The MmcQ/YjbR family DNA-binding protein from bacteria posed a problem of mixed chemistry. Its largely helical site set methionine, leucine and alanine among charged side chains, so an antibody Fv had to cover nonpolar surface while leaving nearby charges either paired or in water.

Target sequence: MADEETVRRAALALPEVTEEAHWERPSFRVGGKIFAVLRPAERRAVLKLPHDHQEMLFAARPEAFAPARWGRLVWTFVTLPQVDDEQMAALVAEAWREVAPKRLVRQRPG

Starting Fv: VH: QVQLVQSGAEVKKPGSSVKVSCKASGGTFSNYAINWVRQAPGQGLEWMGGIFPRYDRPNYAQKFQGRVTITADKSTSTAYMELSSLRSEDTAVYYCARIYVRPRYFKFGMDVWGQGTTVTVSS VL: QSVLTQPPSASGTPGQRVTISCSGSSSNSHDIFFNWYQQLPGTAPKLLIYDNNKRASGVPDRFSGSKSGTSASLAISGLQSEDEADYYCAALNLVIISWVFGGGIKLTVL

All structures and effects described here were predicted by computation, and none was tested in the laboratory. The prefixes H: and L: mark the antibody's heavy and light chains, each numbered sequentially; target residues have no prefix.

Initially, H:F52, H:F106, H:F108, L:L94 and L:I97 surrounded M56. Salt bridges joined H:R57 to D52 and E94, and L:D31 to R61. Each mutant was compared with the parent sequence, meaning the best design up to that point.

## Mutant 1

Together, H:F106W in CDR-H3 and L:D31E in CDR-L1 were predicted to stabilize the complex greatly. The larger tryptophan ring covered E55, M56 and A59, as phenylalanine had, while the glutamate gave up the aspartate's bonds to R61 and Q87. Greater burial may have helped, but neither mutation was isolated. This became the parent sequence.

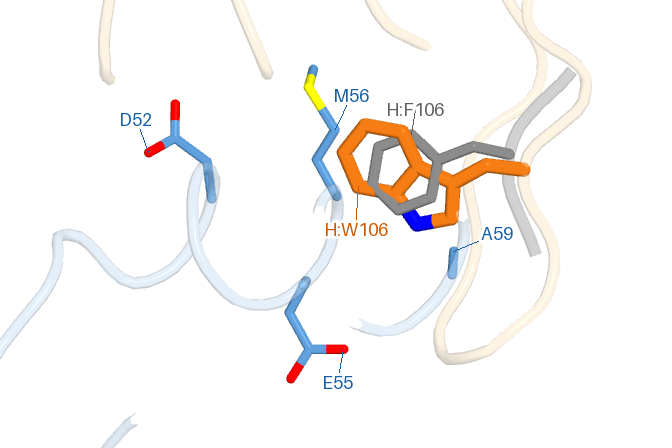
H:F106W beside D52, E55, M56 and A59, with the old side chain gray, the new one orange and target residues blue. These views use one predicted model apiece and draw its polar contacts as dashes; some don't hold up in repeat predictions, and the text doesn't count them.

## Mutant 2

With H:W106P and L:E31D, predicted binding was much weaker. Proline reached only A59, leaving E55 and M56, and the antibody shifted on the target. The aspartate regained R61 and Q87, and its loop neighbors added contacts, apparently too little to offset the missing ring. The parent sequence was kept.

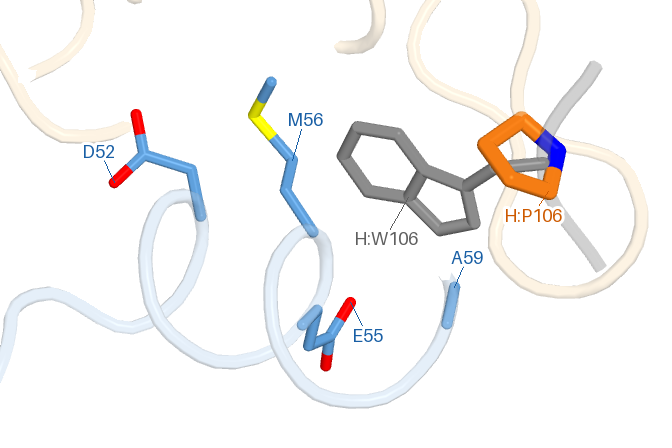
H:W106P with D52, E55, M56 and A59.

## Mutant 3

The combination of H:V101S, H:W106F and L:E31T was computed to be roughly neutral and was not adopted. Neither H:101 nor L:31 held a steady contact before or after. Phenylalanine covered the same residues as tryptophan, and H:R104 gained a backbone hydrogen bond with E55. Either aromatic ring therefore seemed acceptable, a caution against crediting tryptophan alone for mutant 1.

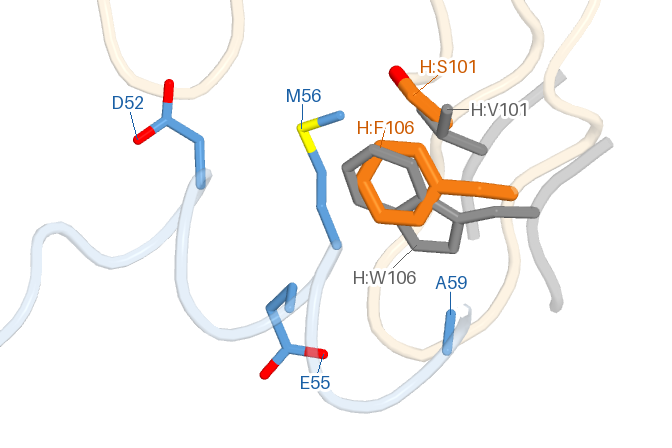
H:W106F and H:V101S, shown with D52, E55, M56 and A59.

## Mutant 4

H:W106G, L:E31S and L:I97L were predicted to destabilize the complex and were discarded. Glycine only grazed A59, and serine scarcely reached Q87. In CDR-L3, leucine preserved the isoleucine's contacts with H53 and M56. Loss of the aromatic cover was the likeliest cost, despite new CDR-L1 contacts with E86 and Q87.

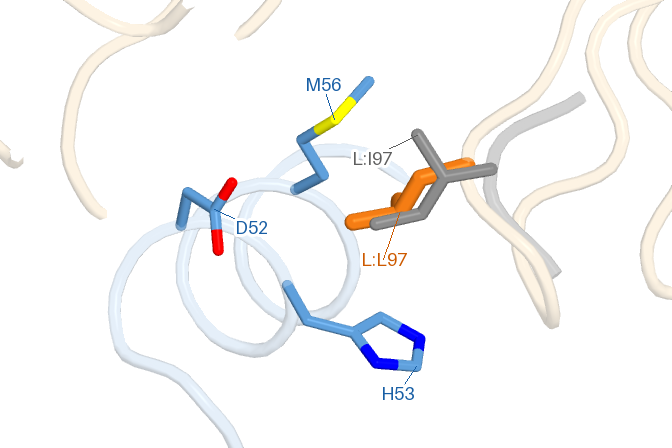
L:I97L near D52, H53 and M56.

## Mutant 5

Predicted binding was stronger with L:H30K, L:E31D and L:V95I. The aspartate restored the R61 salt bridge and Q87 hydrogen bond. Where valine had met only Q87, isoleucine also reached L91 and made a backbone hydrogen bond with H53. Lysine traded the histidine's glancing contact with Q87 for packing against R61, despite their like charges. Added pairing and burial plausibly outweighed that repulsion, and all three mutations were carried forward.

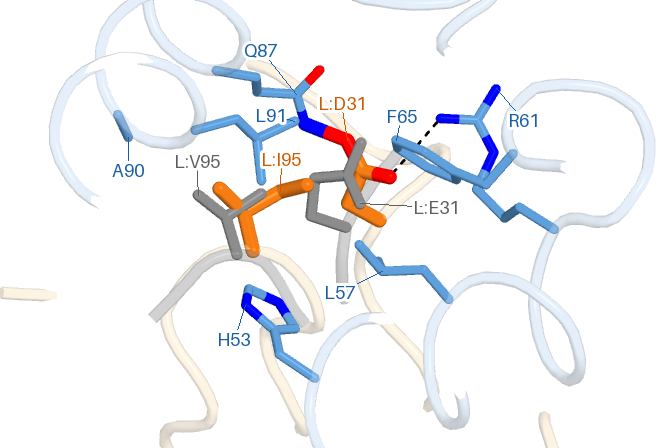
L:V95I and L:E31D among H53, L57, R61, F65, Q87 and L91.

## Mutant 6

H:R57N, H:W106R and L:I95S were computed to be highly unfavorable. In CDR-H2, asparagine forfeited the salt bridges to D52 and E94. H:R106 touched A60 in place of the tryptophan's patch, and serine hydrogen-bonded to Q87 but lost H53 and L91. Although H:R54 picked up D52, charge pairing and nonpolar packing probably both suffered. The parent sequence stood.

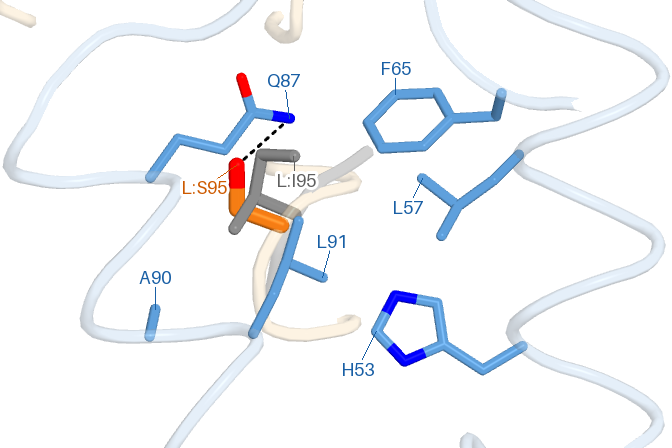
L:I95S with H53, L57, F65, Q87 and L91.

## Mutant 7

Introducing H:W106K, H:F108Y and L:D31Y made predicted binding far weaker. Lysine retained only A59, and H:Y108 kept M56 but lost A60. L:Y31 spread across R61, F65, V83 and Q87 and hydrogen-bonded to the Q82 backbone, at the expense of the salt bridge. Its wider reach apparently could not repay these losses, and none of the mutations was kept.

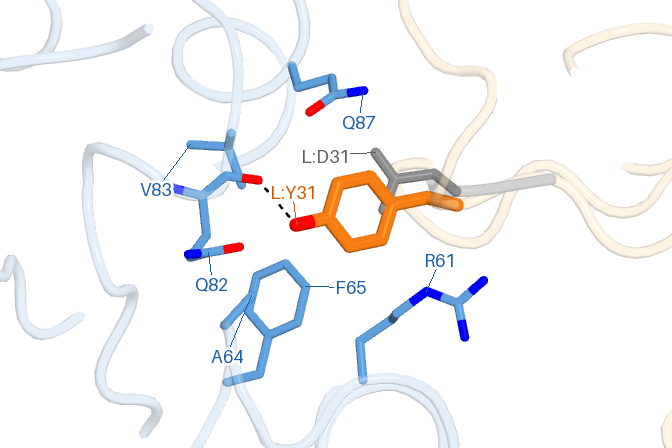
L:D31Y alongside R61, F65, Q82, V83 and Q87.

## Mutant 8

H:Y55N, L:L94I and L:I95L were computed to be unfavorable and were set aside. Asparagine replaced the tyrosine's packing against H51 and D52 with a hydrogen bond to D52. L:I94 exchanged M56 for L57, and L:L95 exchanged L91 for F65. Meanwhile, H:R57 moved from D52 and E94 to E98, and H:R54 paired with D52. The lost ring may have mattered, but these rearrangements obscured the cause.

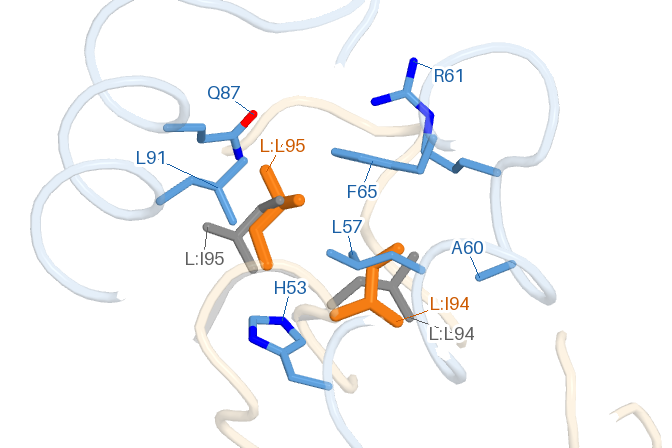
L:L94I and L:I95L amid H53, L57, A60, R61, F65, Q87 and L91.

## Mutant 9

H:F52H, H:F108V and L:L94S were predicted to destabilize the complex severely, leaving the parent sequence in place. All three original side chains had lain against M56, and each replacement was smaller or more polar. Erosion of that hydrophobic enclosure was a reasonable inference, but the mutant could not be positioned reliably enough to assign contacts.

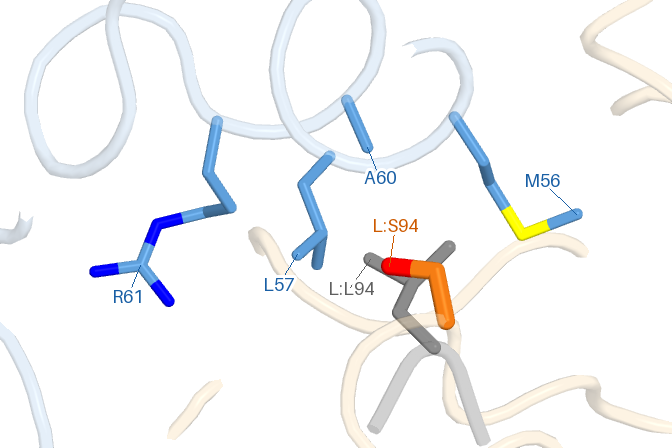
L:L94S, shown with M56, L57, A60 and R61.

## Mutant 10

Predicted binding was much weaker with L:D31W and L:L94W, and neither was retained. L:W31 lay against R61, V83 and Q87 and hydrogen-bonded to D84 and Q87, but could not supply a salt bridge. L:W94 added L57 to the leucine's contacts while losing the backbone hydrogen bond with H53. Bulk seemed a poor substitute for those polar interactions.

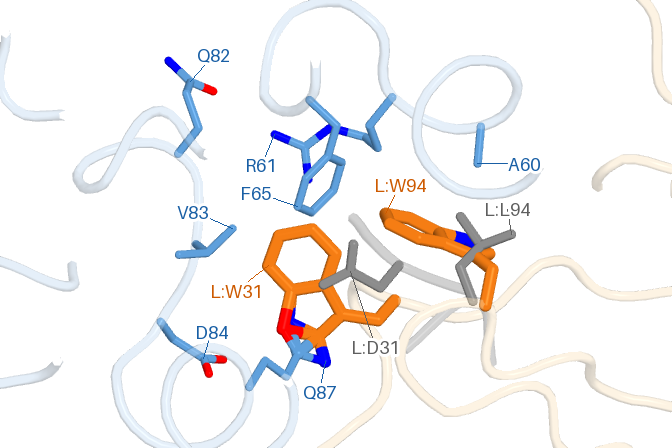
L:L94W and L:D31W near A60, R61, F65, V83, D84 and Q87.

## Mutant 11

L:I32T, L:F33L and L:I95V left predicted binding essentially unchanged. Position L:32 had no lasting target contact in either form, and leucine only brushed A60, where phenylalanine had packed. Valine preserved the isoleucine's interactions with H53, Q87 and L91, suggesting that either beta-branched residue could serve. The parent sequence was retained.

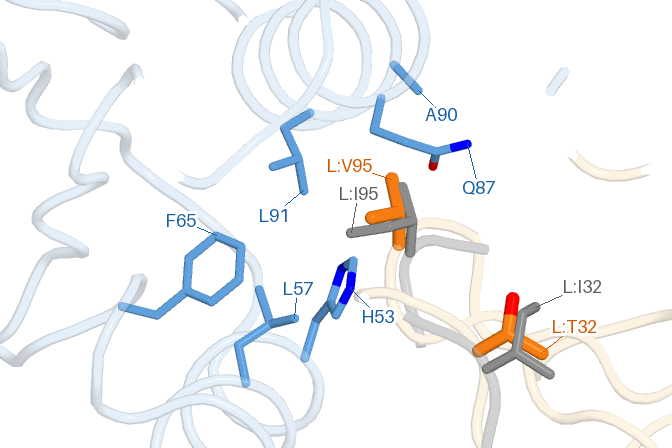
L:I95V and L:I32T with H53, L57, F65, Q87 and L91.

## Mutant 12

H:A33V in CDR-H1, with H:R102K and H:P103G in CDR-H3, was computed to be favorable. None of these positions steadily touched the target before or after, so direct contacts offered no explanation. Elsewhere, E55 gained a salt bridge from H:R54, plus packing and a hydrogen bond from H:Y55, perhaps because the loops settled differently. This mutant became the parent sequence.

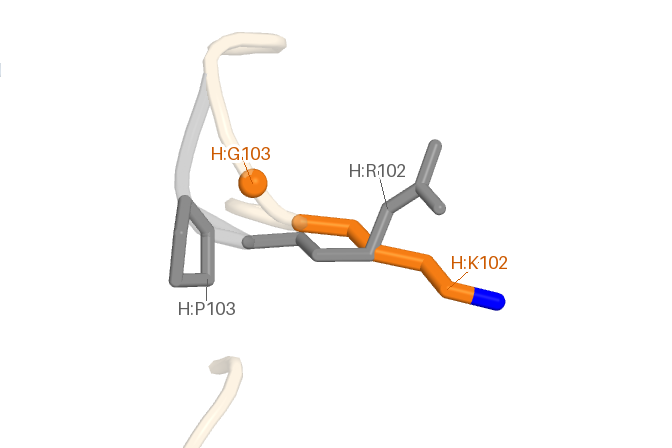
H:P103G and H:R102K, with no target residue near enough to draw.

## Mutant 13

The pair H:R54N and L:K30S was predicted to destabilize the complex and was dropped. Asparagine lost the salt bridge to E55, and H:Y55 also let go of that residue. Serine removed the like charge beside R61, but most of the lysine's packing went too. The result was consistent with a useful role for E55, without isolating it.

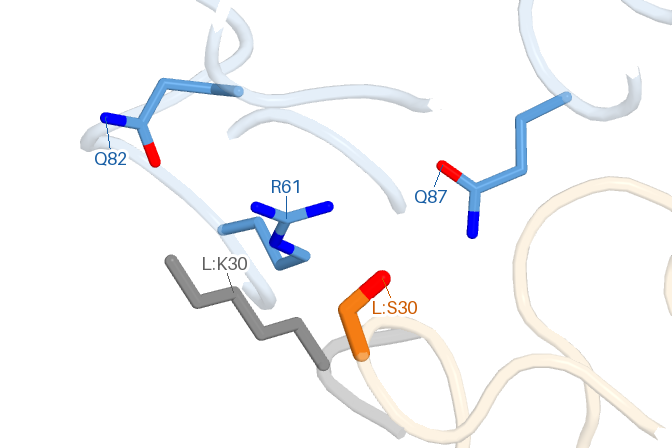
L:K30S beside R61, Q82 and Q87.

## Mutant 14

With H:N59R and L:L94V, predicted binding was stronger. Where asparagine had hardly reached D52, the new CDR-H2 arginine bridged D52 and E94, while H:R57 switched from those partners to E98. Valine kept the leucine's H53 backbone hydrogen bond and contacts with M56 and A60, and added L57. Fuller pairing of the acidic patch was a plausible cause, though the valine may have contributed. Both mutations were kept.

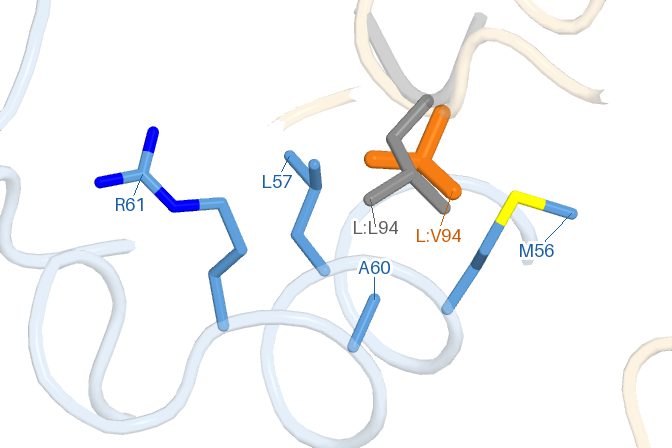
L:L94V against M56, L57, A60 and R61.

## What the predictions favored

Mutant 14 was the best design overall, with far stronger predicted binding than the starting Fv. It carried H:A33V, H:N59R, H:R102K, H:P103G, H:F106W, L:H30K, L:L94V and L:V95I.

Final Fv: VH: QVQLVQSGAEVKKPGSSVKVSCKASGGTFSNYVINWVRQAPGQGLEWMGGIFPRYDRPRYAQKFQGRVTITADKSTSTAYMELSSLRSEDTAVYYCARIYVKGRYWKFGMDVWGQGTTVTVSS VL: QSVLTQPPSASGTPGQRVTISCSGSSSNSKDIFFNWYQQLPGTAPKLLIYDNNKRASGVPDRFSGSKSGTSASLAISGLQSEDEADYYCAALNVIIISWVFGGGIKLTVL

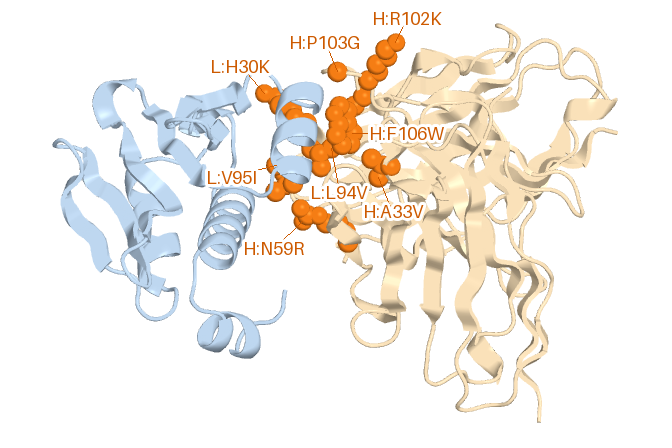
The whole final complex, with the target pale blue, the antibody pale orange and side chains that differ from the start as orange spheres.

The predictions favored a nonpolar center over M56, A59 and A60, with tryptophan or phenylalanine at H:106 and phenylalanine at H:108. Beside it, they favored medium-sized aliphatic residues: valine or leucine at L:94 and isoleucine or valine at L:95, both making backbone hydrogen bonds with H53, with L:I97 resting on H53 and M56.

At the rim, the preferred designs matched the target's acids with arginines at H:54, H:57 and H:59, which paired with E55, E98, D52 and E94. They kept aromatic rings at H:52 and H:55 against D52, and an aspartate at L:31 facing R61, although that salt bridge was dispensable in some backgrounds.

Because mutations came in groups, individual preferences remained inferences. Within that limit, the predictions argued against glycine, proline or positive charge at H:106, serine at L:94 or L:95, bulky aromatics at L:31 or L:94, and removal of the arginines facing the acidic patch.